# Mutations at the interface of a minibinder with an SMI1/KNR4 family protein

## Sequences and site

Target, a bacterial SMI1/KNR4 family protein: MNIQEIFNDNNLKNAVFLNAESKQYNILPKNWQEILNTNNSNDKLKIIHNYWRPFADKLPKIFRIITQDLIDAYIVDDDGQIKMIYIFESNGDIITYQGELPTTTSEFLIKLPSEIADFYKQIHNGWNDSINGGLGFVALDDIKYLDEFEWGILPEIKNLEIDLSKTYYVFHNGAGGYICVYYNGTDFEYLVWWKDEQPTYNINFWSYFDAWVQVNFGYDEL

Starting minibinder, 91 residues: PEKPNFSKEEKAAILYKKVDYAVETLPEFLEELRGKSPEKRKQLRKMRRVGLHRDAKIDNRLIEKLGIPELPNIVEADLKQVDEVIDELDS

Computed backbone of the complex, before any changes:
């Protein structure tokens, strides 16, 4: 396995590996430091499996992919951004995901439902396909409100049930679909917004997220 | 929490929409190239090629498992248009 070739082919050509002697080591979370201190690939993967365990019940399909298809992982500096890079192999295909350091300091965190904010605080500030930045959580700085875009579908939407200025997406599926959070003034509501189709309201957020990532890996089980 | 009911038909629809989306967004991608250096255009072209080929491979394997008609093959036509724009800009 040629790691540099994989990185070059997966939009990570500028990524520089970190190790236990790196300047950045002391600012890393404890679990990330443990990964850098591990000399054994199997032990590194076990650390990552345990790292994701708080979300295994919410994201059982993704957790299975992490425990079964993850073949390696690296901590890198990618143009000044510290990331964990996940190398998956699914049916002979390499799929690379990226996750920035978890964060508690972004002002956007208070605008998220607590269950979603917890992922950003505990696991990653975004976790997504490195080629396109989608099929996973976008980083907090990449979250956009729907009213920041012009949508050709708007005249064709029947009984619009959301306010675009109060609705943002945290996930795009590379097919014109977005998992969105709408704040109705009292509660958070979850929906799928489509570029070219009627919205799907009142979805189960974690189940839709989990299933769409599974499709990205070419799996068809429920 | 309840699982979404992603039927075979719903999974297929997502894969077809993915092909449609690549076709529909090609003009924006071509316009993005116009604002880049020759080196950056080469990198963007490489990334689009790798992404389209990877997605076509994975998605067609999934379509076959689902027993559904083969997806439209857009990769060569897409990259030909990309190459034509790059050749124009680099000349």

The binder met the target through its N-terminal loop and first two helices. The target's site included Asp9, Asp93, Asp129, Asp196, Glu197 and Asp220, along with hydrophobic residues such as Ile95, Ile131, Trp194, Tyr208 and Trp212. All structures and outcomes here were computed, and none was measured in an assay. Each design was made from, and compared with, the best one so far, called the reference.

## The two interface helices

Ile58Leu was predicted to bind the target far more loosely than the starting reference. In helix 2, Ile58 had rested against target Asp93 and Ile95, whereas the mutant could not be placed reliably. Leucine is equally large and hydrophobic, so the fit may depend on isoleucine's branching near the backbone.

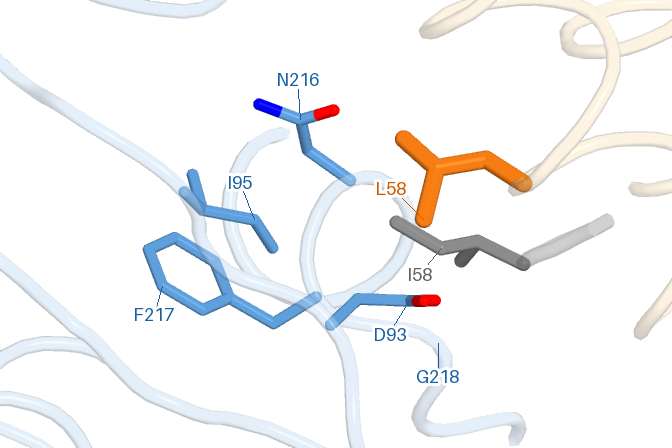
Ile58Leu near target Asp93 and Ile95, with the old side chain gray, the new one orange and target residues blue, as in every close-up. The close-ups each come from a single predicted structure, whose polar contacts are dashed; the text counts only contacts that most of the models share.

Lys11Arg/Gln43Leu was computed to be much worse than the reference. Lys11, in helix 1, had hydrogen-bonded to the backbone of target Asp220, and Gln43, in helix 2, had lain against target Lys13. No dependable complex emerged, and the effects of the bulkier cation and the lost amide could not be separated.

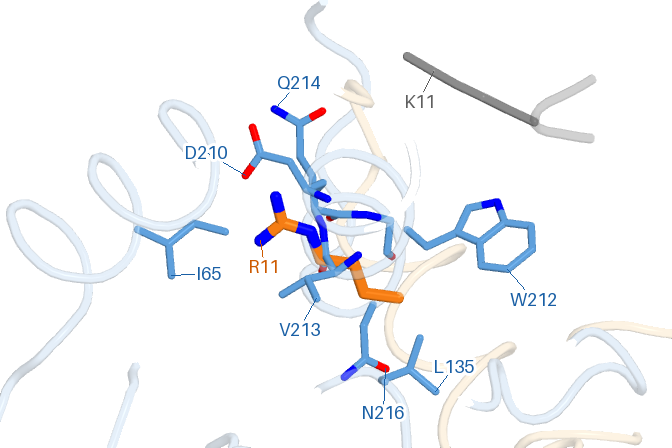
Lys11Arg superposed on the reference pose, with target Trp212, Val215 and Asn216.

## Helix 1, the N-terminus and the acidic patches

With Glu2Asp/Lys17Leu, predicted affinity worsened sharply. Glu2 had only grazed target Asn204, but Lys17, in helix 1, had lain on target Trp194 and formed salt bridges with Asp196 and Glu197. Leucine cannot pair with those carboxylates, which may explain why no convincing binding mode remained.

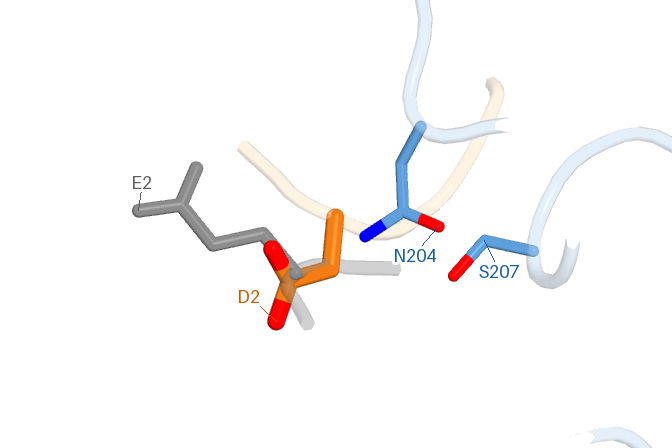
Glu2Asp beside target Asn204 and Ser207.

Lys17Arg/Arg54Lys was also expected to bind much more loosely. Besides altering position 17, it replaced helix 2's Arg54, which had paired with target Asp129 and touched Ile131. Both charges were kept, yet the binder's placement became uncertain, suggesting that reach or shape mattered at one position or both.

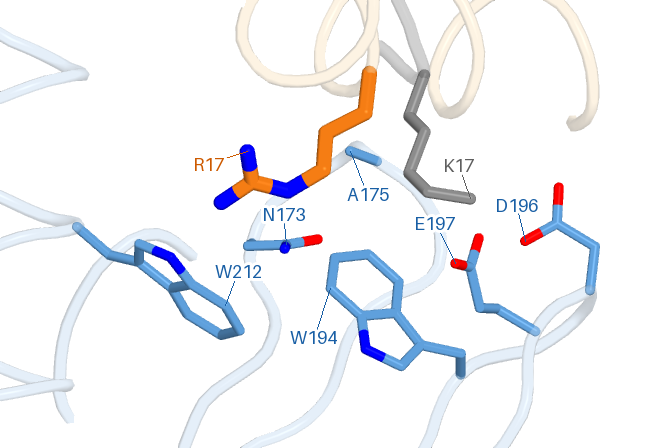
Lys17Arg superposed on the reference pose, with target Trp194, Asp196 and Glu197.

Glu2Asp alone was modelled as roughly equivalent to the reference and was not kept. Slight contact with target Asn204 gave way to backbone hydrogen bonding with Asn204 and Ser207, which needs no particular side chain. This tolerance pointed to Lys17Leu as the damaging mutation in the earlier pair.

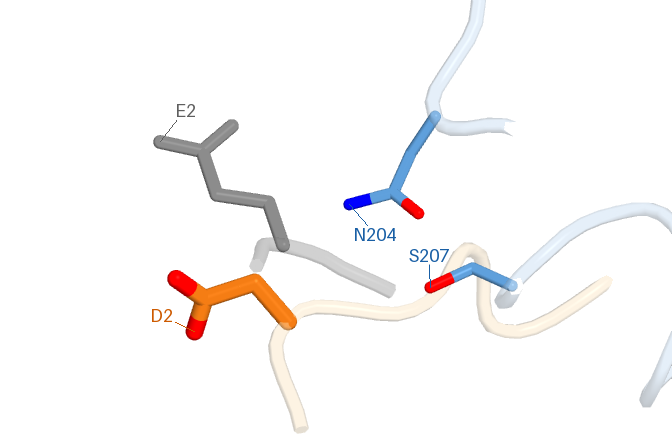
Glu2Asp with target Asn204 and Ser207.

For Lys18Glu, computed affinity fell steeply, leaving no reliable complex. Lys18, in helix 1, had only brushed target Ala175, so lost contacts did not explain the result. A new carboxylate may have been repelled by the acidic site as a whole.

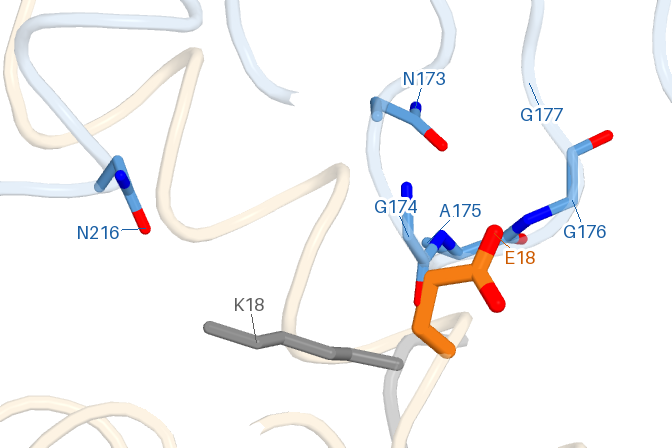
Lys18Glu superposed on the reference pose, with target Gly174, Ala175 and Gly176.

## Helix 2 near target Asn11 and Ile131

Met47Lys was predicted to bind more tightly and became the reference. Methionine had leaned on target Asn11, whereas lysine lay against Ile131. Its hydrocarbon stem plausibly suited that nonpolar neighbor while its charge complemented the acidic surroundings, although it formed no salt bridge.

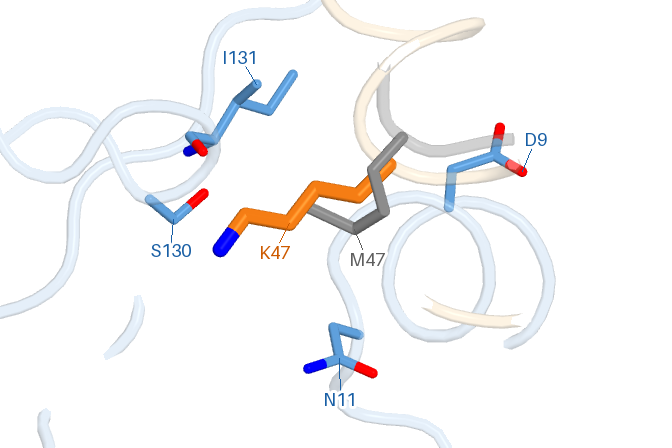
Met47Lys among target Asp9, Asn11, Ser130 and Ile131.

Lys47Arg was computed to be about equivalent to this reference, so lysine stayed. Arginine kept the contact with target Ile131 and also reached Asn11, without evident benefit. Either long, positive side chain appeared to serve.

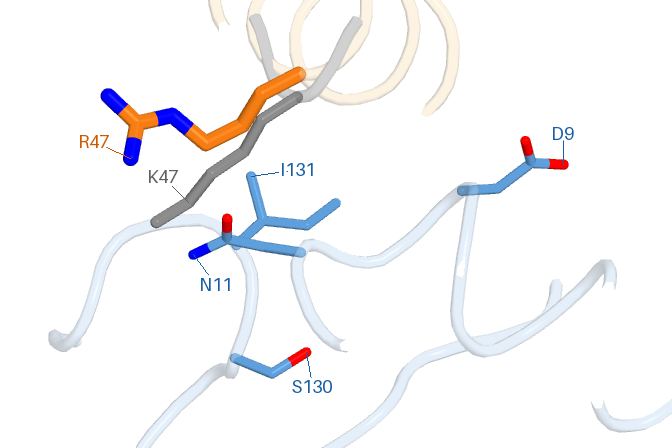
Lys47Arg among target Asp9, Asn11, Ser130 and Ile131.

## The N-terminal loop and the far end of helix 2

With Pro4Ile/Lys11Ile, predicted affinity improved, and both mutations were carried forward. Like the proline before it, Ile4 lay against target Ser207 and Tyr208, but it added a backbone hydrogen bond to target Lys61, perhaps helped by a loop freed from proline's ring. In the Met47Lys reference, Lys11 had only skimmed target Val215, Asp220 and Glu221, whereas Ile11 settled against Asp220. Elsewhere, binder Lys65 gained a salt bridge to Asp220, and binder Ile14 lost contact with target Trp212. Neither mutation was tested alone, so the gain belonged to the pair.

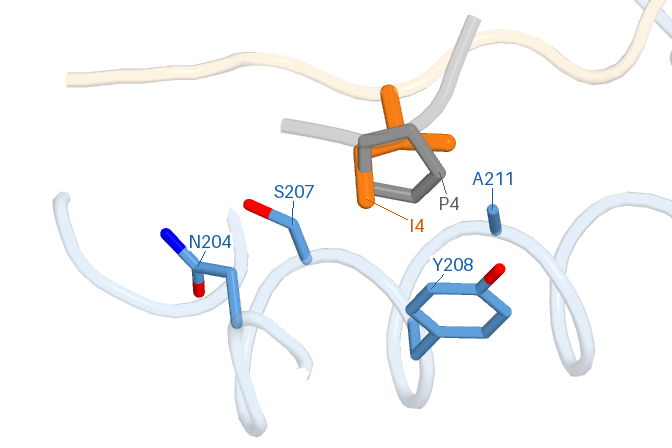
Pro4Ile with target Asn204, Ser207, Tyr208 and Ala211.

Arg61Phe was expected to bind far more loosely than the new reference. The arginine, in helix 2, had touched target Asn91 and formed a salt bridge with Asp93, and the mutant found no credible placement. An uncharged aromatic ring was probably a poor partner for this polar, acidic patch.

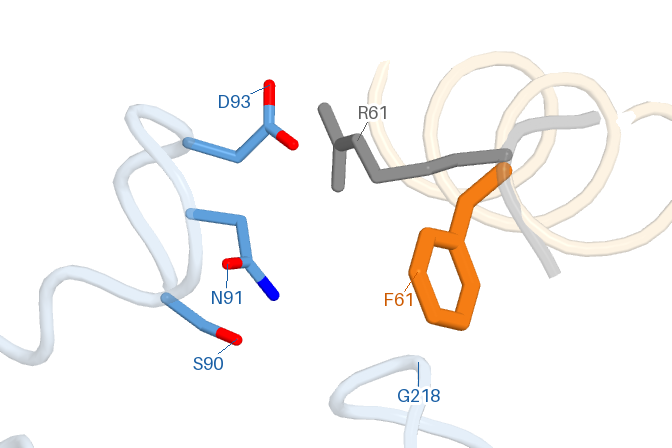
Arg61Phe superposed on the reference pose, with target Ser90, Asn91, Asp93 and Gly218.

Lys3Ser/Asp55Asn was modelled as about level with the reference and was set aside. Lys3 had scarcely reached target Lys61 and Ser207, and Asp55, in helix 2, had lacked a steady partner. Ser3 hydrogen-bonded to target Lys61 and Asn55 to target Asn132, while binder Ile4, Asn5 and Lys57 gained contacts with target Ala211, Gln214 and Asp93, respectively. These additions brought no clear advantage, possibly because exposed hydrogen bonds largely replace ones made with water.

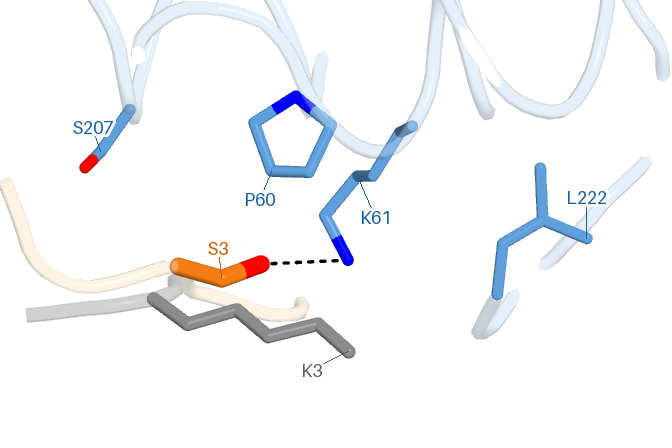
Lys3Ser near target Pro60, Lys61, Ser207 and Leu222.

With Lys65Arg, computed affinity was essentially maintained, and the reference stood. Arginine preserved this helix 2 position's salt bridge to target Asp220 and added a hydrogen bond to the backbone of Gly218, while binder Arg61 lost contact with target Asn91. The shared positive charge seemed to matter more than the choice of cation.

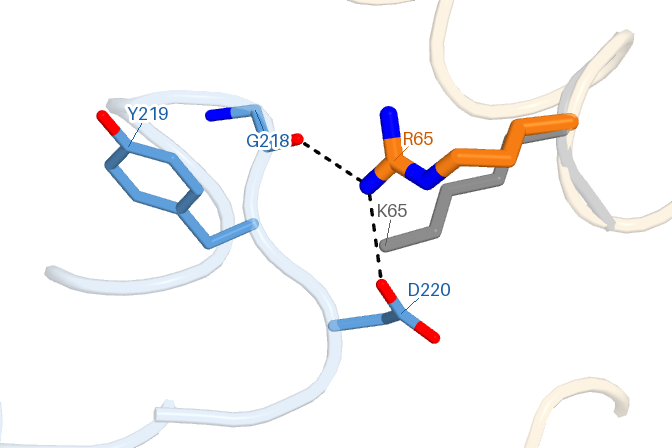
Lys65Arg beside target Gly218, Tyr219 and Asp220.

Phe6Gln/Ile58Val was predicted to bind much more loosely, with no trustworthy complex. Phe6 had nestled against target Tyr208, Ala211 and Trp212, a hydrophobic patch that polar glutamine would cover poorly. Valine also shortened the side chain facing target Asp93 and Ile95, where leucine had already fared badly. Either mutation could have been responsible.

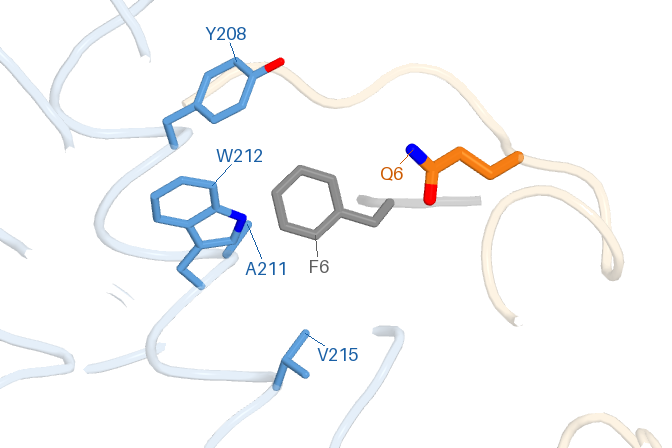
Phe6Gln superposed on the reference pose, with target Tyr208, Ala211, Trp212 and Val215.

## The salt bridges and the chain ends

Lys17Arg/Arg54Asn was computed to be far worse than the reference, and its position on the target was unresolved. Lys17 had engaged target Trp194, Asp196 and Glu197, while Arg54 had paired with Asp129, a salt bridge that short, neutral asparagine cannot make. Because both designs containing Lys17Arg also replaced Arg54, the cost of each mutation remained unknown.

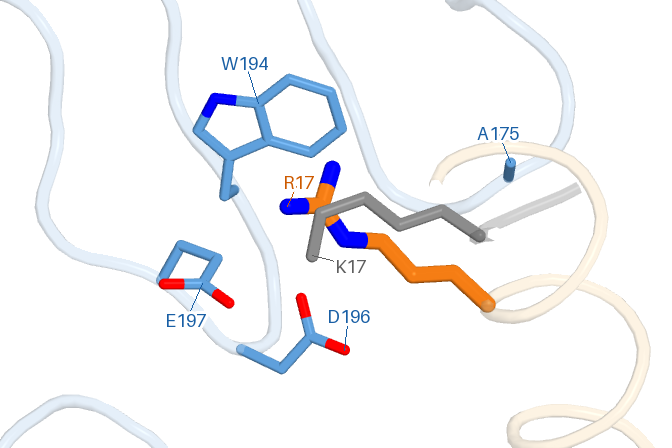
Lys17Arg with target Ala175, Trp194, Asp196 and Glu197.

With Pro1Gly/Val85Ala, predicted affinity was about unchanged, and the pair was not adopted. Pro1 had only grazed target Asn204, and Gly1 made no steady contact. Position 85, in helix 3, lacked a steady target partner with either residue. Binder Ile14 regained contact with target Trp212, to no apparent effect.

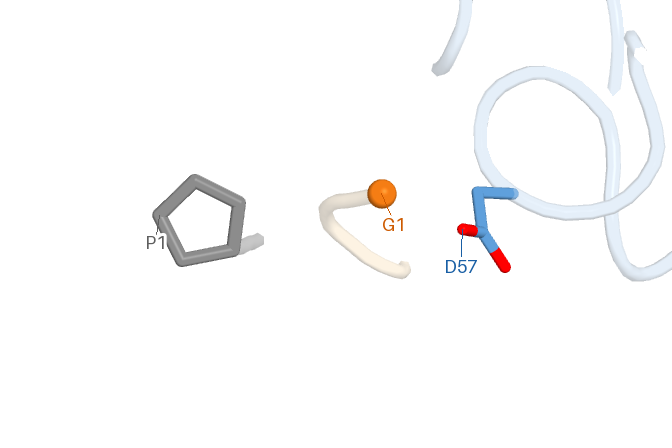
Pro1Gly, with the old binder superposed on the new pose and target Asp57 drawn.

## The complete interface

The best design carried Pro4Ile/Lys11Ile/Met47Lys. Its interface was modelled with confidence, and it was predicted to bind far better than the starting binder.

Final sequence: PEKINFSKEEIAAILYKKVDYAVETLPEFLEELRGKSPEKRKQLRKKRRVGLHRDAKIDNRLIEKLGIPELPNIVEADLKQVDEVIDELDS

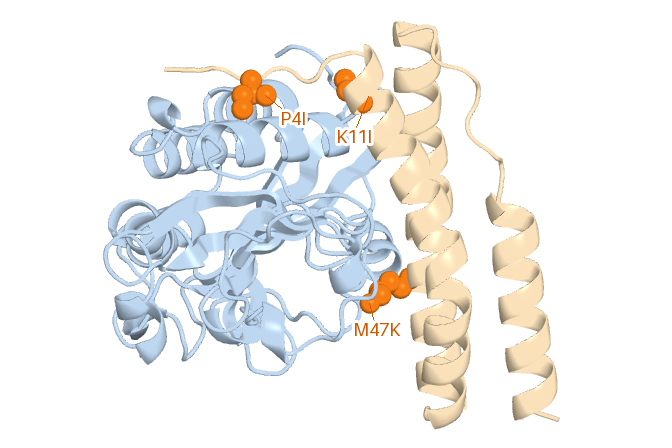
The final complex, with the target pale blue, the binder pale orange and side chains that differ from the start shown as orange spheres.

## What the target wants from a binder

The predictions favored long, positive side chains facing the target's carboxylates: binder Lys17 at Asp196 and Glu197, Arg54 at Asp129, Arg61 at Asp93, and lysine or arginine at position 65 beside Asp220. Binder Lys46 and Lys57 fitted this pattern at Asp9 and Asp93 but were never varied. Lysine or arginine also suited position 47, against target Ile131.

Among nonpolar residues, the predictions favored Ile58 against target Ile95 and the pairing of Ile4, at target Tyr208, with Ile11, at target Asp220. They were also consistent with keeping aromatic Phe6 at target Tyr208 and Trp212, although it was never changed alone. Binder positions 1, 2, 3, 55 and 85 tolerated the mutations tried, but added hydrogen bonds at positions 2, 3 and 55 brought no clear predicted gain.

The predictions argued against hydrophobic replacements for Lys17 or Arg61 and against a negative charge at position 18. They also disfavored some seemingly conservative changes, namely Ile58Leu and the exchange of lysine and arginine at positions 17 and 54 together.